# Substitutions in a helical minibinder against a Halomonas phasin

A tyrosine surrounded by methionines marked the binding site on the target, a phasin family protein from Halomonas. The binder was an 83-residue miniprotein.

Target sequence: MQDNMMDAFNAQTKQMFEPMRKINSLMLNNMEKMTQYQLEAMKRYSQMGTERIRSATEIQDAESLRDFGTKQAEMMNELSQQMQEDARVMSEMSLQFKSEMEKMFSEAGQQMSEQAKAATKGEQPAKASSQSSRKS

Starting binder: PSPKEIKEIVKRELGKILEKVKKFIRDISKIIYEEAKAYIIKNTKGLSKEEQNLAISYLKQITDGILAPFIFLAEGMFIFLTS

A model of the two together, with the target as the first chain:
């Protein structure tokens, strides 16, 4: 009888922790996604800056100075456009992540309530089947 | 401490880290500017002082312009982590 009660306790405890593992995996996936995006953006800005600095150090005469000024105006426009696009993408990622987290916390609260309800009736909740990871 | 108070402490400490990251980025930008400036001055001795000053002003625009996106990315990560 003690073994059956410990088994039921262990099973219920495991099912209470499955939603938290799912939430933790979601957090890590979204942090990786944002980090990868930021690293790619840093690469783009670094390449742009390095190219412009190298071009600036190659100015030798009035013609190359004038050509550089024209390209500098083009770079400032492109920089502004890239920053706006990056802001948009990161804002969408943050809102999507926040929405997913709120949904997961809501589902975890419902699952805990269902498990507490099933425990008072002596039923085992069977809802937390493993969700196979989707690596993409 | 309440969960809300813990969140505020974490946000404040992340804010301190953000300010240190921003200072680091500014310091690197200054180093790049000073080194490239010296190189530009050396390469443009055949130009007028006005033309040389224009080239230096373009370099300043580059290093300040590149500074902005890295500061922006650091702030974006802070917002993402504290949302």
């Amino acid at each position: 009888m003690q073994d059956n009660m410990m088994d039921a306790f262990n099973a219920q405890t495991k099912q209470m922790f499955e939603p938290m593992r799912k939430i933790n995996s979601l957090m890590l996936n979204n942090m990786e996604k944002m980090t990868q995006y930021q690293l790619e953006a840093m690469k783009r800005y670094s390449q742009m800056g390095t190219e412009r600095i190298r071009s600036a150090t190659e100015i030798q005469d009035a013609e190359s100075l004038r050509d550089f000024g024209t390209k500098q105006a083009e770079m400032m426009n492109e920089l502004s456009q890239q920053m706006q696009e990056d802001a948009r993408v990161m804002s969408e990622m943050s809102l999507q992540f926040k929405s997913e987290m709120e949904k997961m916390f809501s589902e975890a609260g419902q699952q805990m309530s269902e498990q507490a309800k099933a425990a008072t009736k002596g039923e085992q909740p069977a809802k937390a089947s493993s969700q196979s990871s989707r690596k993409s | 401490p309440s969960p809300k108070e813990i969140k505020e402490i974490v946000k404040r400490e992340l804010g301190k880290i953000l300010e240190k990251v921003k200072k680091f980025i500014r310091d690197i930008s200054k180093i790049i500017y000073e080194e490239a400036k010296a190189y530009i001055i050396k390469n443009t001795k055949g130009l007028s002082k006005e033309e040389q000053n224009l080239a230096i002003s373009y370099l300043k625009q580059i290093t300040d312009g590149i500074l902005a996106p890295f500061i922006f990315l650091a702030e974006g990560m802070f917002i993402f982590l504290t949302s």

All structures and outcomes were computed, with each effect judged by comparing predicted interfaces, and nothing was measured.

That tyrosine, target Y45, met P69, F70 and L73 of the binder's second helix, which ran along the target from L65 to the region around M34 and F97. The binder's first helix added a smaller patch at target A56, T57 and I59. Each candidate was built on the baseline, meaning the best design so far, and only an improvement was carried forward.

## I40F

Binder I40, in the first helix, rested against target A56. In the I40F variant, the predicted interaction with the target was weakened. The phenylalanine reached target I59 instead, while binder T44 lost I59, N43 lost its hydrogen bond to the target T57 backbone, and F70 lost target S46. The larger ring probably crowded its neighbours out of position.

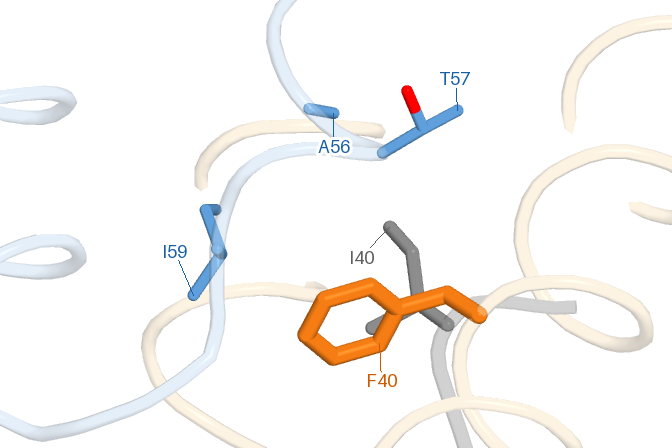
I40F beside target A56, T57 and I59, with the old side chain gray, the new one orange and target residues blue. Dashes in these pictures mark polar contacts in a single prediction; the text counts only contacts that most of the models share.

## I25L

Binder I25, also in the first helix, made no consistent contact with the target. The I25L variant was predicted to bind better, and it became the baseline. Leucine made no consistent contact either, so the interface offered no explanation. Its greater helix propensity, or a better fit within the binder, may have helped.

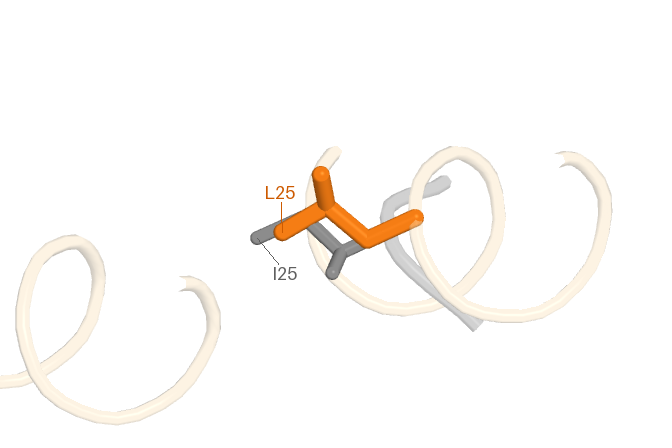
I25L, with no target residue near enough to be drawn.

## L54Y

Binder L54, early in the second helix, lay against target L65. Predicted affinity for the L54Y variant fell sharply. Tyrosine still touched L65, and binder I32 gained target I53. However, binder Y58 lost L65, Q61 lost its packing against target Q72, and the N43 hydrogen bond disappeared. Accommodating the bulky ring seemed to disturb the surrounding interface.

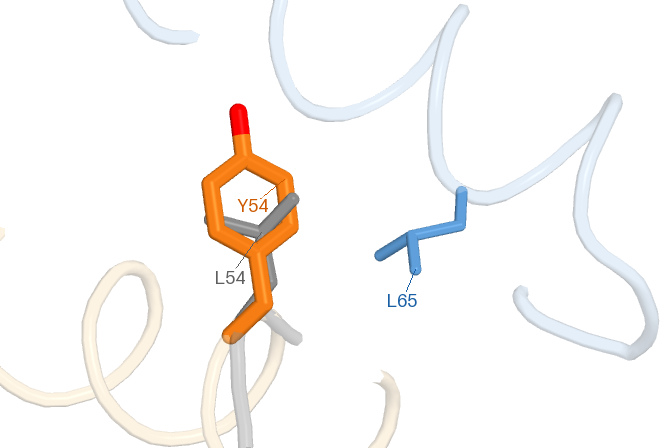
L54Y beside target L65.

## F70L

Binder F70 covered target M42, Y45 and S46. F70L was expected to leave affinity about intact, and the baseline kept phenylalanine. Leucine retained only M42. Elsewhere, binder I66 and M77 gained target Y45 and T35, respectively, while binder P69 and F72 lost target L79 and D86. A smaller hydrophobic side chain apparently sufficed, perhaps because these shifts balanced out.

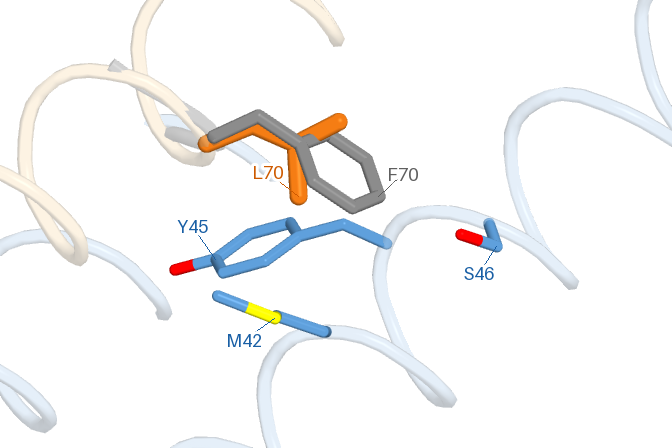
F70L with target M42, Y45 and S46.

## I66H

Binder I66 sat over target M48 and G49, midway along the interface. Set against the baseline, I66H came out far worse in the prediction. Histidine kept only G49, binder Y58 lost target Q72, and binder P69 lost target L79. A methionine next to a glycine offers a shallow, largely nonpolar surface, probably a poor place to bury a polar ring.

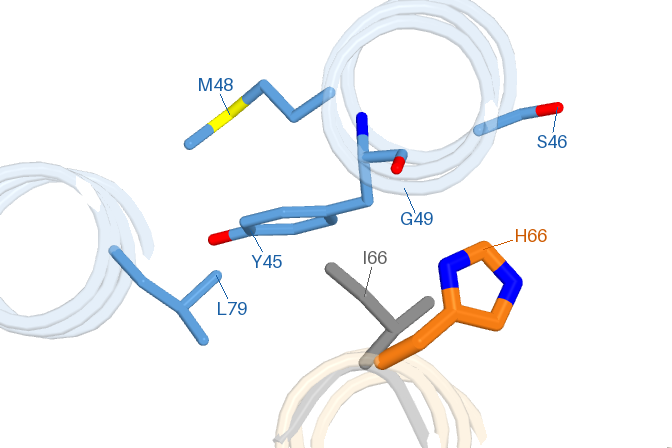
I66H among target Y45, S46, M48, G49 and L79.

## F72M

Binder F72 contacted M83, D86, A87 and M90 along one face of a target helix. With F72M present, the binder's modelled hold on the target tightened, and the substitution joined I25L in the baseline. Methionine kept M83, A87 and M90 but no longer touched D86. Its flexible chain may have settled between the target methionines more easily than a rigid ring, without pressing against a carboxylate.

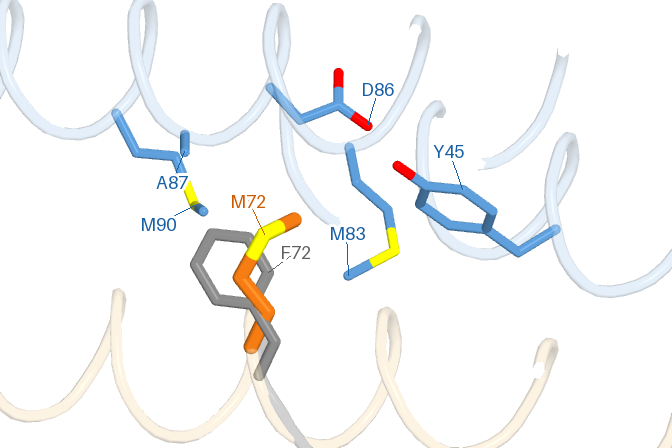
F72M with target Y45, M83, D86, A87 and M90.

## N43K

Binder N43, late in the first helix, formed a hydrogen bond to the backbone of target T57. In the N43K variant, the computed interaction was preserved, and the baseline stood. Lysine gave up the bond and only grazed target T57, I59 and Q60. That bond probably contributed little, as often happens where water can take its place.

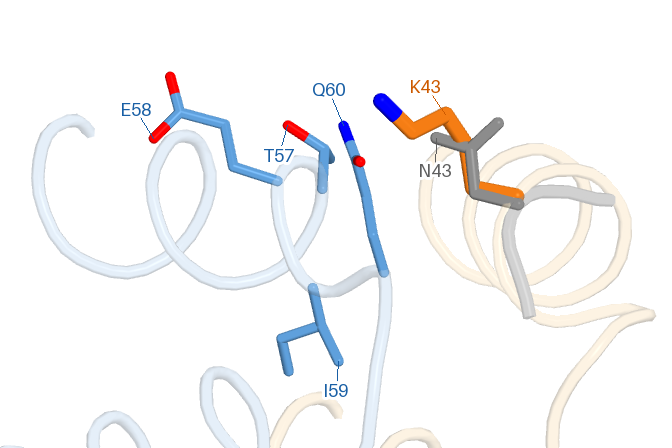
N43K near target T57, E58, I59 and Q60.

## T63V

Binder T63, in the second helix, made only glancing contact with target I53. The T63V variant was predicted to bind about equally well. Valine, which has a methyl in place of the hydroxyl, found no lasting target contact, suggesting that this position did little for the interface.

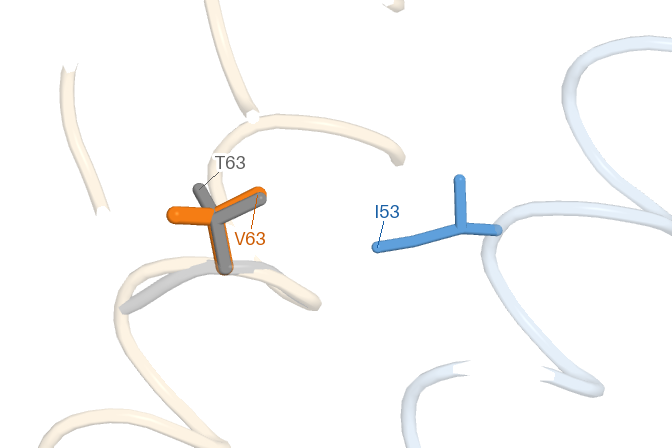
T63V beside target I53.

## Y39K

Binder Y39 leaned on target T57 from the first helix. Predicted affinity for the Y39K variant stayed about the same. Lysine maintained the contact, presumably through its methylene groups, so the aromatic ring appeared dispensable.

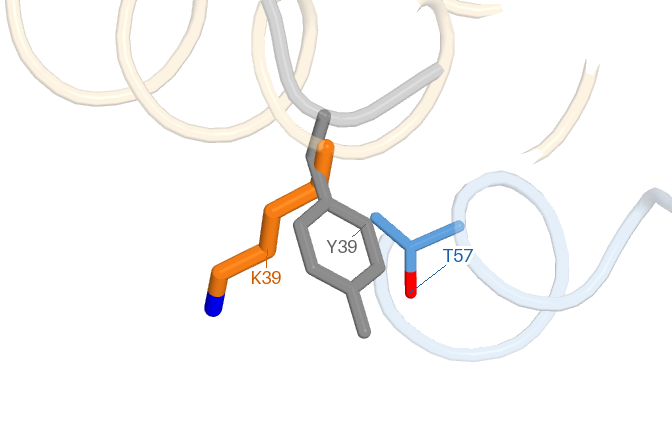
Y39K next to target T57.

## P69Y

Binder P69, within the second helix, nestled among target Y45, L79 and M83. P69Y was expected to lower affinity greatly. Tyrosine kept Y45 and M83, lost L79, and reached target A41 and D86, forming a hydrogen bond to the latter. Meanwhile, binder Q61, I62 and I66 lost their packing against target Q72, M75 and M48, respectively. The large side chain probably wedged the helices apart, at a cost the new bond could not repay.

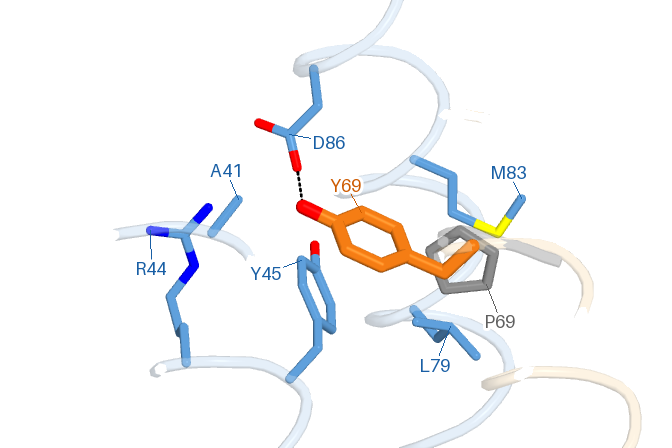
P69Y among target A41, R44, Y45, L79, M83 and D86.

## F70H

Binder F70 still lay across target M42, Y45 and S46. Compared with the baseline, the F70H candidate was computed to be worse. Histidine kept M42 and Y45 and formed a hydrogen bond to S46, while binder I62 lost target M75. Since leucine had been tolerated here, hydrophobic character seemed to matter more than having a ring.

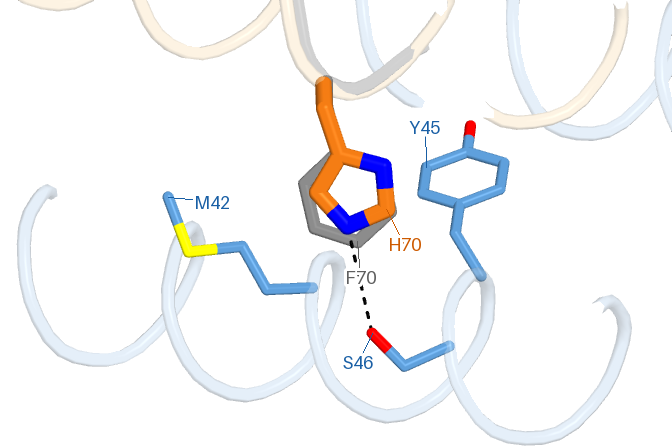
F70H with target M42, Y45 and S46.

## I32V

Binder I32, in the first helix, just brushed target I53. With I32V in place, the binder's predicted grip was essentially unchanged. Valine made the same marginal contact, so the missing carbon had probably been doing little.

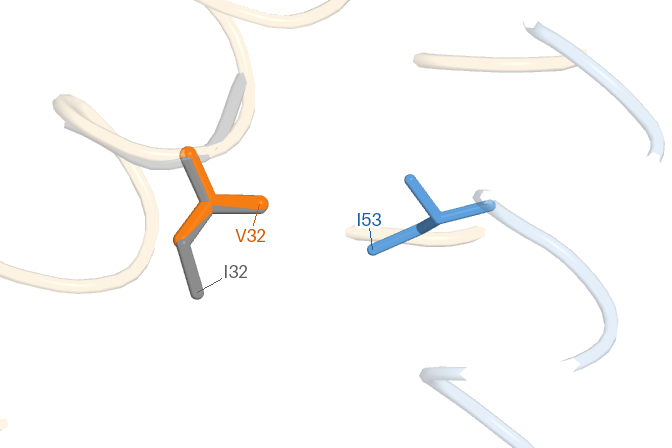
I32V near target I53.

## I66V

Binder I66 remained seated on target M48 and G49. In the I66V variant, the modelled interaction was maintained, and isoleucine stayed in the baseline. Valine only skimmed target Y45, G49 and L79. Taken with the histidine result, this suggested that the site accepted a looser aliphatic fit much more readily than a polar ring.

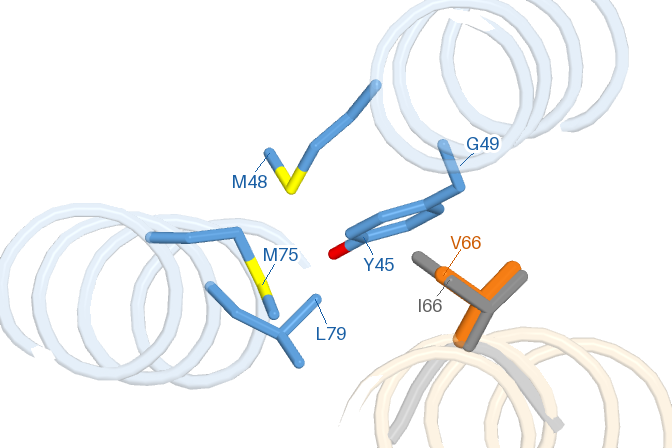
I66V among target Y45, M48, G49, M75 and L79.

## I40V

In the baseline, binder I40 still met target A56. The I40V variant bound about as well, according to the prediction. Valine shifted its contact to target T57. Given the result with phenylalanine, this position seemed able to lose a little volume more easily than it could take on a ring.

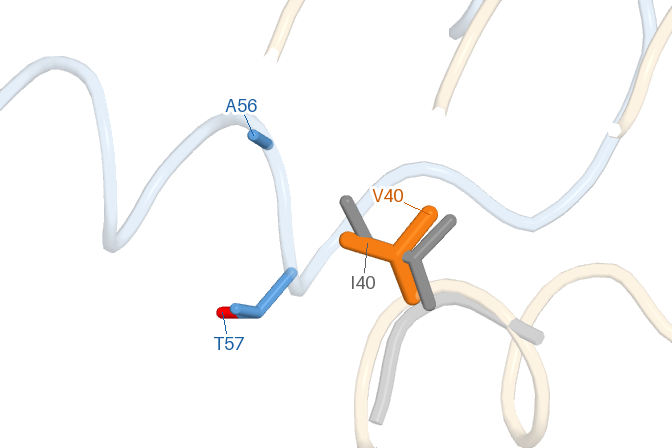
I40V beside target A56 and T57.

## L54E

Binder L54 had target L65 as its partner. Computed affinity for the L54E variant remained roughly level. Glutamate also touched L65, plausibly with its aliphatic stem while the charge faced solvent. The trouble with tyrosine here was therefore more likely bulk than polarity.

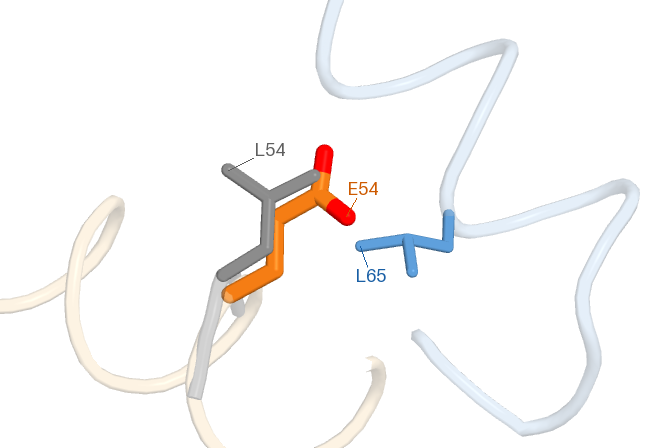
L54E next to target L65.

## E51F

Binder E51, near the start of the second helix, also rested on target L65. E51F was expected to reduce affinity severely. The variant could not be placed reliably on the target, so there were no trustworthy contacts to explain the loss.

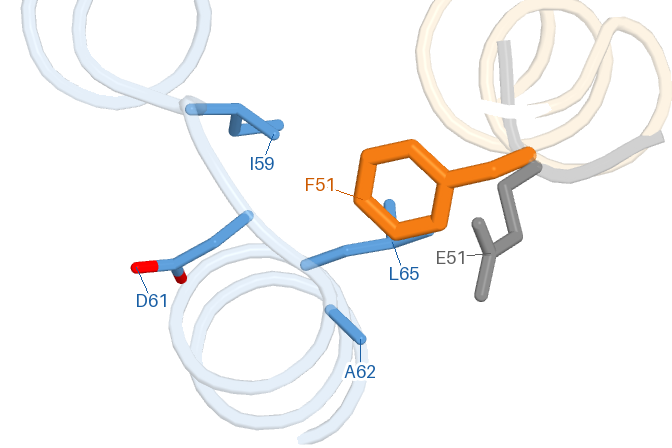
E51F laid onto the earlier design's pose, with target I59, D61, A62 and L65.

## The final design

The best design was I25L/F72M, which ranked far above the start and had a confidently predicted interface.

Final binder: PSPKEIKEIVKRELGKILEKVKKFLRDISKIIYEEAKAYIIKNTKGLSKEEQNLAISYLKQITDGILAPFIMLAEGMFIFLTS

Most starting contacts persisted. In addition, binder Y58 reached target Q72, I62 reached target M75, F80 reached target M93, and L81 reached target M31.

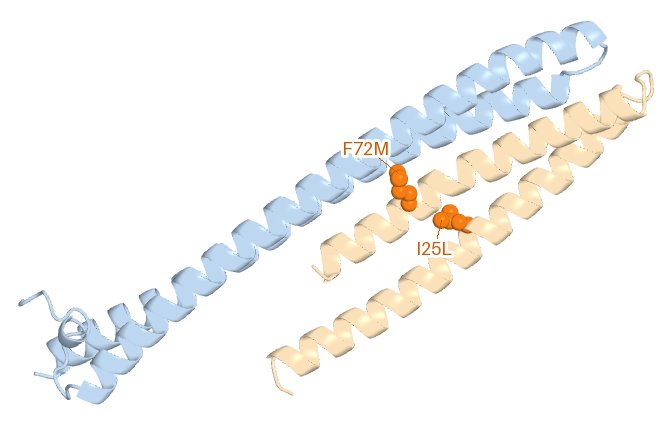
The final complex, with the target pale blue, the binder pale orange and the I25L/F72M side chains as orange spheres.

## What this target wants from a binder

The predictions favored a long, largely hydrophobic helical face laid along the target's methionine-rich helices. Binder Y58, I62, L73, M77 and F80 supplied much of the packing, and Q61 formed a hydrogen bond to target Q72, although none of these was varied.

Among the tested binder positions, the predictions favored compact proline at 69, an aliphatic residue at 66, phenylalanine or leucine at 70, and flexible methionine at 72. Leucine was preferred at 25, despite having no steady partner on the target. Positions 32, 39, 43 and 63 tolerated the substitutions tried.

The changes to avoid were bulky aromatics at binder positions 40, 51, 54 and 69, and histidine at 66 or 70. In these models, a nonpolar side chain of suitable size near target Y45 counted for more than an added hydrogen bond.